Biochemist: The target is a ubiquitin-like domain-containing protein from Pentapetalae, possibly just one domain of it.

Target sequence: MRVVVESLTGTLFYIQVGNDATLADLKREIEAQQELPFDRLILILDTNCSLLMSDDGDGVSLVHCGVQDGSHIYLFFSPLDDGSAHHSGFTLPD

The starting 64-residue minibinder: SNPSPAARLALIAYLKTLRKNIRILERSIKKMKKNGSSSKKIRIIERLLAVVKRRYREVKRALQ

Predicted structure:
Amino acid sequence: MRVVVESLTGTLFYIQVGNDATLADLKREIEAQQELPFDRLILILDTNCSLLMSDDGDGVSLVHCGVQDGSHIYLFFSPLDDGSAHHSGFTLPD
Amino acid sequence: SNPSPAARLALIAYLKTLRKNIRILERSIKKMKKNGSSSKKIRIIERLLAVVKRRYREVKRALQ
């Protein structure tokens, strides 16, 4: 299945995964394709505004989360406690 | 110190995206509270919402 991912800046990209893919598989593909940190990805499914996070971890099937071909997913990043985005020597562009 | 016309258009588009993101995050928090999600999950998204709201104010200020 192919999903549309929208970054927090509004950039769209496609991720192709198998129909048996898990949340971990999707996050790995985002990490590989976009060079983004797996551990910081926060994904929200557009259809129901559901946080894609299982209590049993990232091994949950995407289909069981309600993801299907053509699904739109919003991508955010977990905030860093060390201030890397706000107070480190490296800040995000405004 | 005014942004160029091209930069201004980019900031306007970014502001619209940030407003959309705020709505998405607010709806996700509301649903999680209704469904009894863990307070840890809710606090993660609440912290993210605060960051996005701060960015929204910064971009709005750059546009006037």

Where does it sit?

Structural biologist: Two binder helices cover the target's strand residues Ile42, Ile44, Tyr74 and Phe76 and the loops around Leu8 and Cys49. All structures and binding effects here come from computation rather than measurement.

Biochemist: What does Leu11Arg do, in the binder's first helix?

Structural biologist: Leu11 has no lasting target contact, and the calculation is indifferent to the substitution. Arginine reaches target Leu92, near the chain's end, without evident benefit. The parent sequence, our best so far, stays.

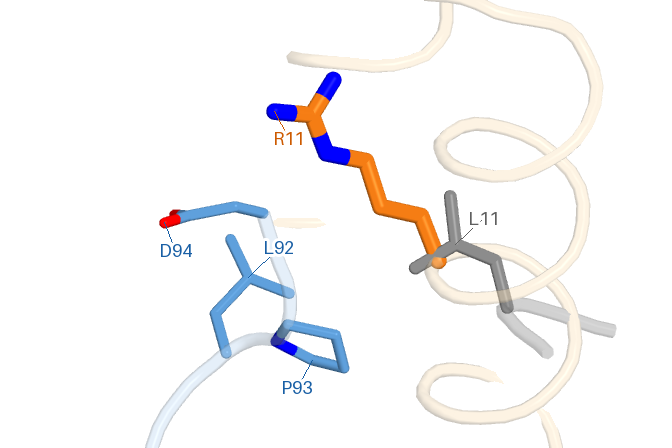
Leu11Arg near target Leu92, Pro93 and Asp94, with the old side chain gray, the new one orange and target residues blue. In every panel, a dashed line is a polar contact in that particular model; the description keeps to bonds found in a majority of the models.

Biochemist: And Arg54Gln with Arg55Tyr, in the second helix?

Structural biologist: Arg54 has no steady partner, and Arg55 only grazes target Pro93. Predicted stability hardly moves. Neither replacement engages the target, and neither is kept.

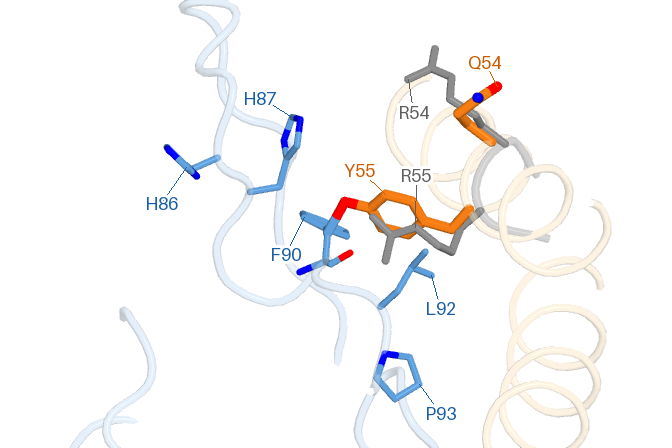
Arg54Gln and Arg55Tyr, with target His86, Phe90 and Pro93.

Biochemist: What about Met32Val?

Structural biologist: Met32, in the first helix, rests on target Leu51. The step comes out neutral and is dropped. The shorter valine loses that contact, suggesting it contributes little here.

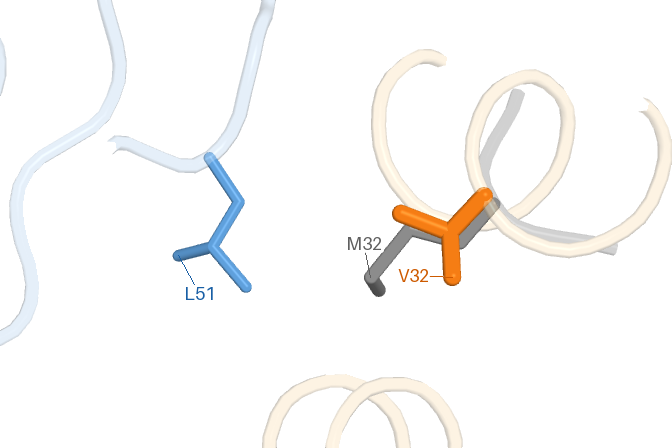
Met32Val beside target Leu51.

Biochemist: How does Asn21His fare?

Structural biologist: Asn21, in the first helix, hydrogen-bonds to the target's Leu8 backbone and touches Phe76. Histidine is favored by the calculation and joins the parent sequence. It lies against target Glu6, Leu8 and Phe76 and bonds to the Ser7 backbone. Its ring probably fills the space better while still offering a polar group.

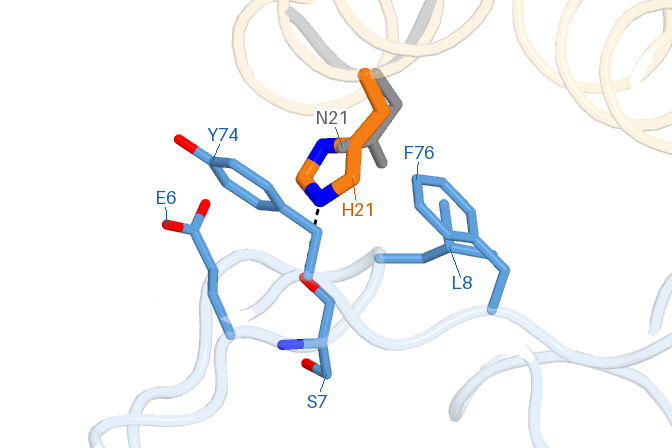
Asn21His among target Glu6, Ser7, Leu8 and Phe76.

Biochemist: Suppose Ile24Leu, Lys41Arg and Leu48Phe come together?

Structural biologist: Ile24 touches target Tyr74. On the second helix, Lys41 meets target Leu51, Met53 and Asp55, and Leu48 covers target Ile42 and Phe76. The trio is predicted to destabilize the complex greatly and is discarded. No reliable binding arrangement emerges. Crowding by phenylalanine is plausible, but no substitution can be singled out.

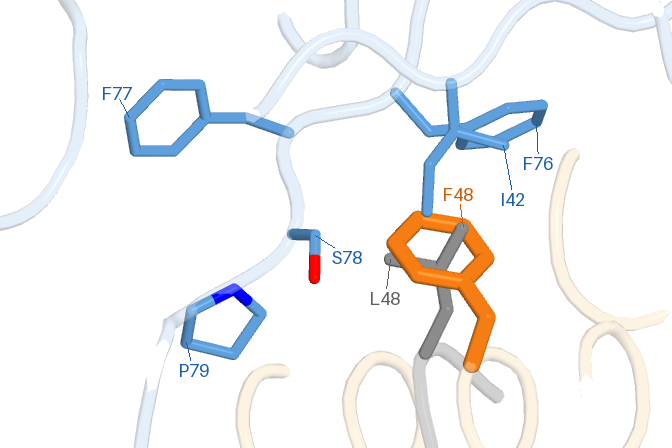
Leu48Phe, with target Ile42, Phe76 and Pro79.

Biochemist: And Ile24Val with Arg54Tyr?

Structural biologist: Ile24 leans on target Tyr74, while Arg54 remains unengaged. The calculation shows no real preference, so the parent sequence stands. Valine touches target Ile44 and Tyr74, apparently an adequate substitute, and tyrosine finds no steady partner.

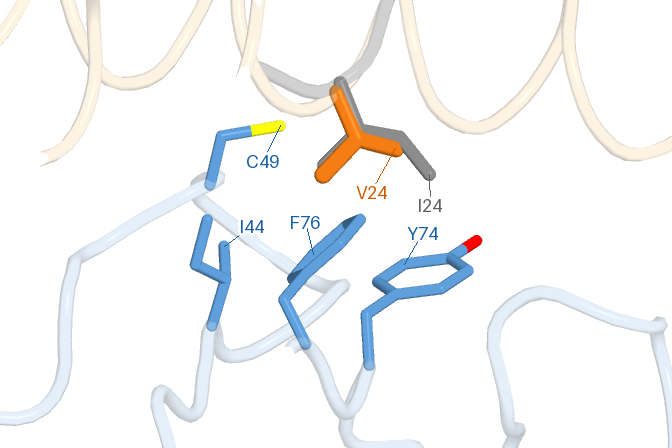
Ile24Val near target Ile44, Tyr74 and Phe76.

Biochemist: What happens with Ser28Val?

Structural biologist: Ser28, in the first helix, touches target Cys49 and hydrogen-bonds to its backbone. Predicted stability is about level, and serine stays. Valine gives up that bond, and binder His21 loses its contacts with target Glu6 and Ser7, but new packing against target Ile44 may compensate.

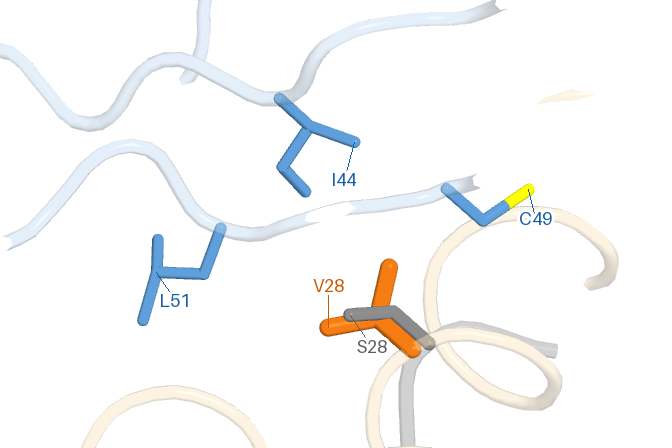
Ser28Val beside target Ile44, Cys49 and Leu51.

Biochemist: And Ser28Ile?

Structural biologist: This replaces the same serine bonded to target Cys49. It is disfavored by the calculation and set aside. Isoleucine touches target Ile44, Cys49 and Ser50, with the same hydrogen bonds lost as for valine. Since valine is tolerated, the extra bulk is the likelier problem.

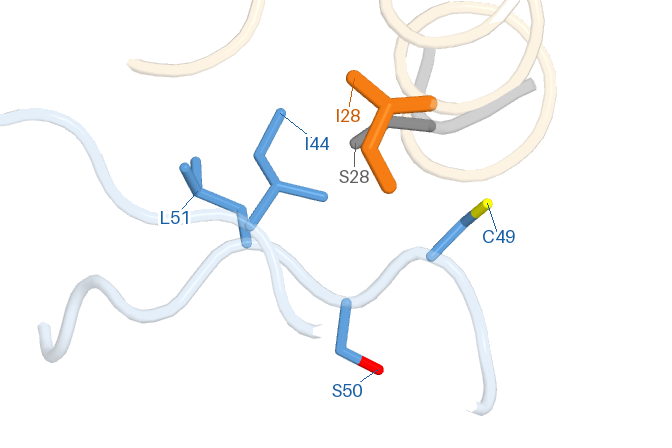
Ser28Ile beside target Ile44, Cys49 and Ser50.

Biochemist: What of Thr17Ser with Lys40Arg?

Structural biologist: Thr17, in the first helix, sits against target Thr9; Lys40, in the second, has no regular contact. The pair is predicted to stabilize the complex, and both carry forward. Serine keeps that contact and adds hydrogen bonds to the target backbone at Leu8 and Gly10, while arginine merely brushes target Met53. Serine looks responsible, though this step cannot separate them.

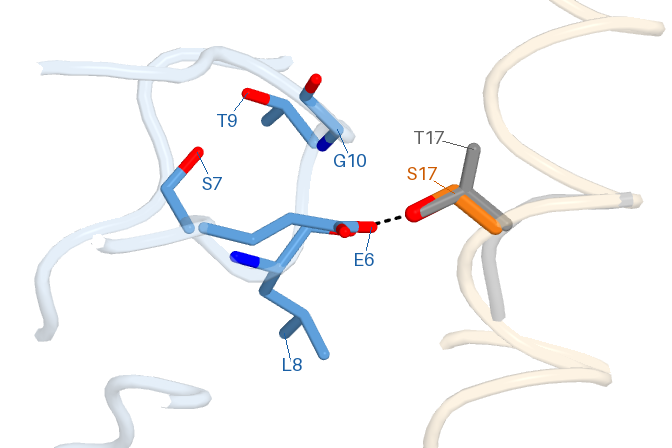
Thr17Ser near target Leu8, Thr9 and Gly10.

Biochemist: How about Ser28Thr, Lys31Asn and Met32Leu?

Structural biologist: Ser28 and Lys31 bond to the target backbone at Cys49 and Asn48 respectively, and Met32 touches target Leu51. The calculation favors the combination, so all three enter the parent sequence. Those interactions persist, and threonine adds packing on target Ile44. Having both a hydroxyl and a methyl may help, but the credit belongs to the group.

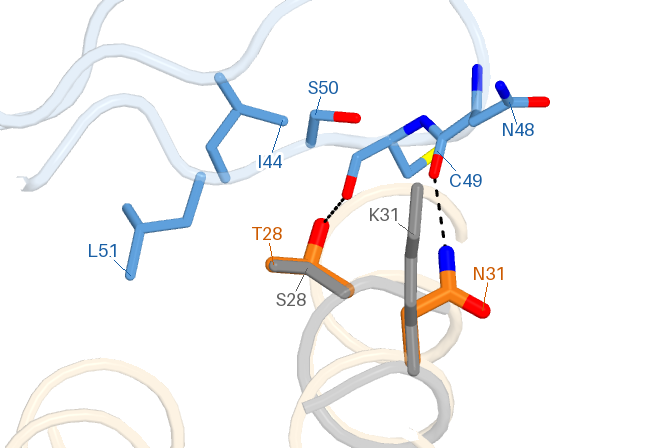
Ser28Thr and Lys31Asn, with target Ile44, Asn48 and Cys49.

Biochemist: What does Ser17Thr do alone?

Structural biologist: Ser17 bonds to target Leu8 and Gly10 and touches Thr9. Reverting is predicted to destabilize the complex, so serine remains. Threonine loses both bonds, and binder His21 loses its bond to target Ser7. This isolates serine's value: the extra methyl probably hinders the hydroxyl's approach to the loop.

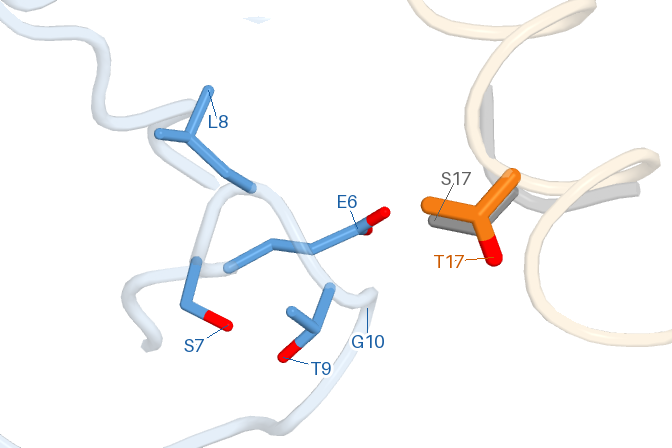
Ser17Thr near target Leu8, Thr9 and Gly10.

Biochemist: And Leu25Ile?

Structural biologist: Leu25, in the first helix, lies against target Phe76. The prediction is essentially unchanged, and leucine stays. Isoleucine holds the same contact, consistent with its similar size and hydrophobicity.

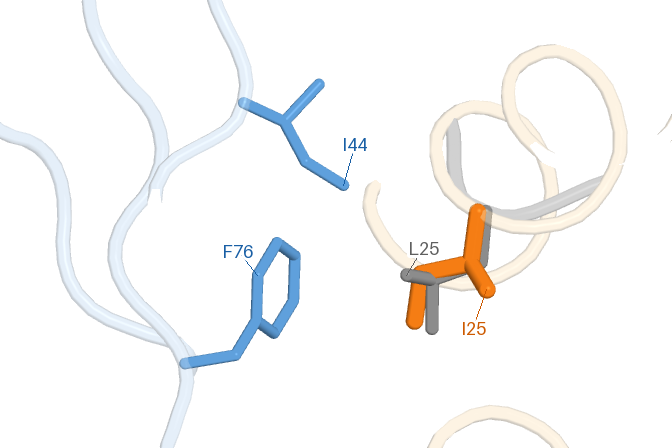
Leu25Ile beside target Ile44 and Phe76.

Biochemist: What follows from His21Val with Leu32Tyr?

Structural biologist: His21 engages target Glu6, Ser7, Leu8 and Phe76, and Leu32 meets target Leu51. Strongly disfavored by the calculation, the pair is dropped. Valine retains only target Leu8 and Phe76. Tyrosine adds a bond to the target's Leu51 backbone, yet binder Asn31 loses its hydrogen bond and Lys41 its salt bridge. Either the missing histidine or the bulky tyrosine could be responsible.

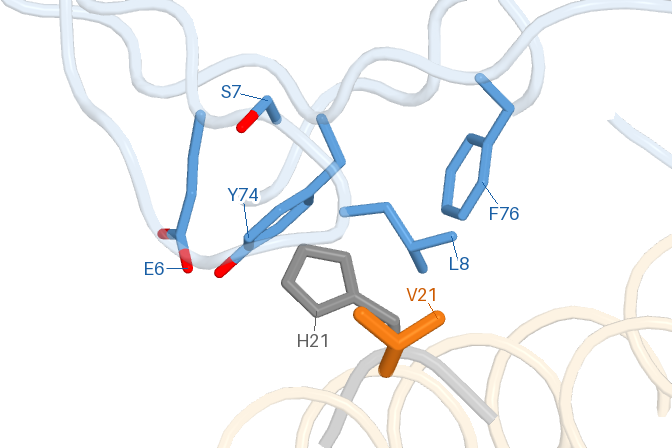
His21Val among target Glu6, Ser7, Leu8 and Phe76.

Biochemist: And Thr28Ile with Arg47Lys?

Structural biologist: Thr28 touches target Ile44 and bonds to Cys49. Arg47, in the second helix, rests on target Pro79 and forms a salt bridge with Asp81. A large destabilization is predicted, so neither is kept. Isoleucine packs but cannot make the bond, and the shorter lysine loses the bridge. Isoleucine was already disfavored alone, and the lost bridge may add to the cost.

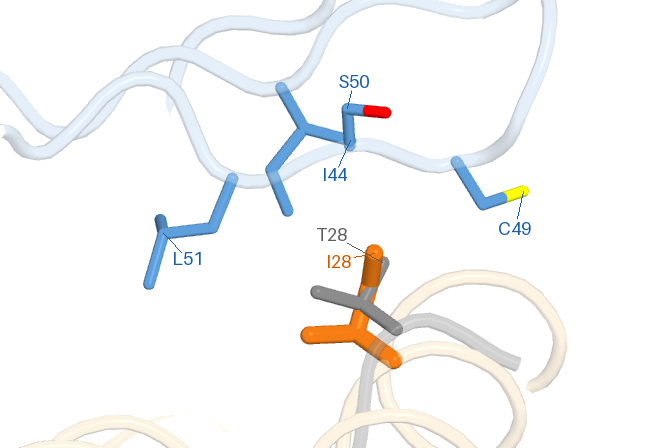
Thr28Ile beside target Ile44, Cys49 and Ser50.

Biochemist: How does Leu25Tyr compare?

Structural biologist: Leu25 contacts target Phe76. The calculation disfavors tyrosine heavily, leaving the parent sequence intact. Tyrosine touches both target Ile44 and Phe76, so contacts alone don't explain this. Perhaps its ring is too large, or its hydroxyl costly to bury.

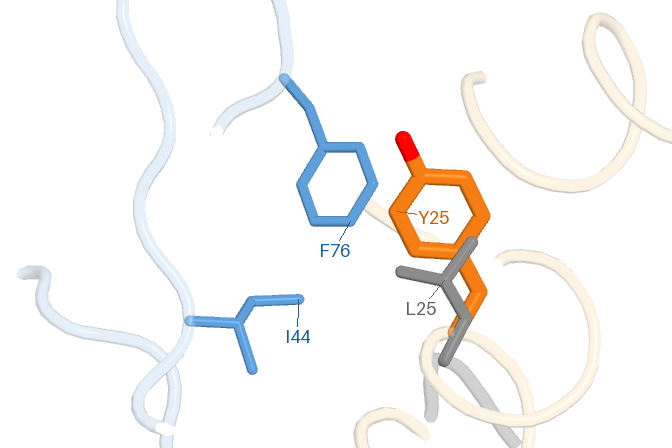
Leu25Tyr beside target Ile44 and Phe76.

Biochemist: What about Lys20Glu, Val51Phe and Arg55His?

Structural biologist: Lys20, in the first helix, forms a salt bridge with target Glu6 and touches Tyr74. In the second, Val51 meets target Pro79 and Arg55 skims target Asp94. The set is predicted to destabilize the complex and is not adopted. Glutamate bonds to target Tyr74 but sits near the likewise negative Glu6. Phenylalanine shifts to target His86, Ser88 and Phe90, and histidine grazes target Leu92. Charge repulsion is a reasonable suspect, though not isolated.

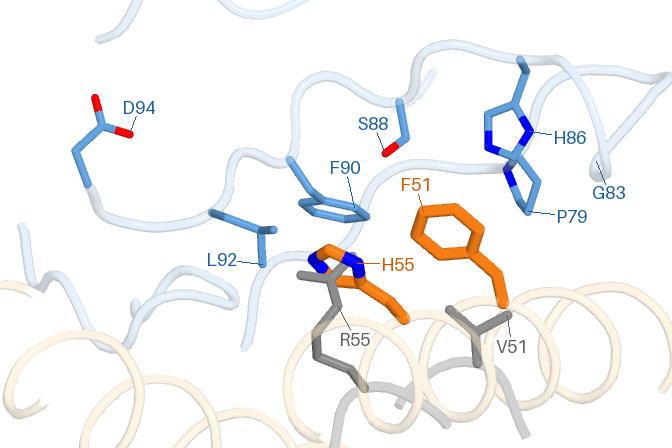
Val51Phe and Arg55His, with target Pro79, His86, Phe90 and Leu92.

Biochemist: Which design is best overall?

Structural biologist: The one carrying Thr17Ser, Asn21His, Ser28Thr, Lys31Asn, Met32Leu and Lys40Arg. The calculation favors it greatly over the start and models its interface confidently.

Its sequence: SNPSPAARLALIAYLKSLRKHIRILERTIKNLKKNGSSSRKIRIIERLLAVVKRRYREVKRALQ

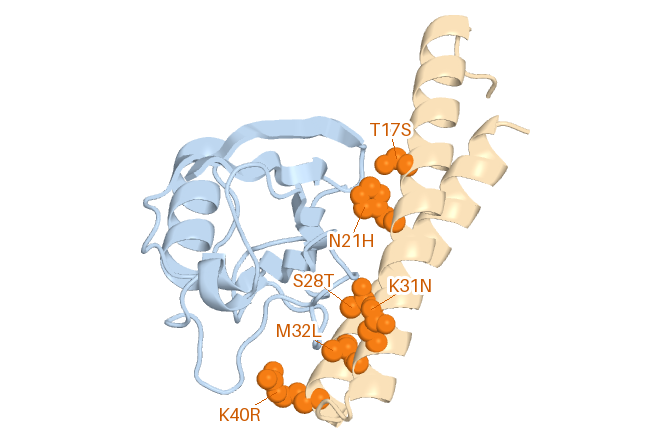
The final complex, with the target pale blue, the binder pale orange and side chains that differ from the start as orange spheres.

Biochemist: So what does this target want from a binder?

Structural biologist: The predictions favor medium-sized aliphatic side chains at binder positions 24, 25 and 48, covering target Tyr74, Phe76 and Ile42. Around them, they favor binder residues that hydrogen-bond to the target backbone: a small serine at 17, histidine at 21, threonine at 28 and a polar residue such as asparagine at 31. The preferred design also keeps binder Lys20, Lys41 and Arg47 opposite target Glu6, Asp55 and Asp81.

They argue against threonine at 17, tyrosine at 25 and isoleucine at 28 and, less certainly, against valine at 21, phenylalanine at 48 or breaking those salt bridges. The substitutions tried at binder positions 11, 54 and 55 show no predicted gain.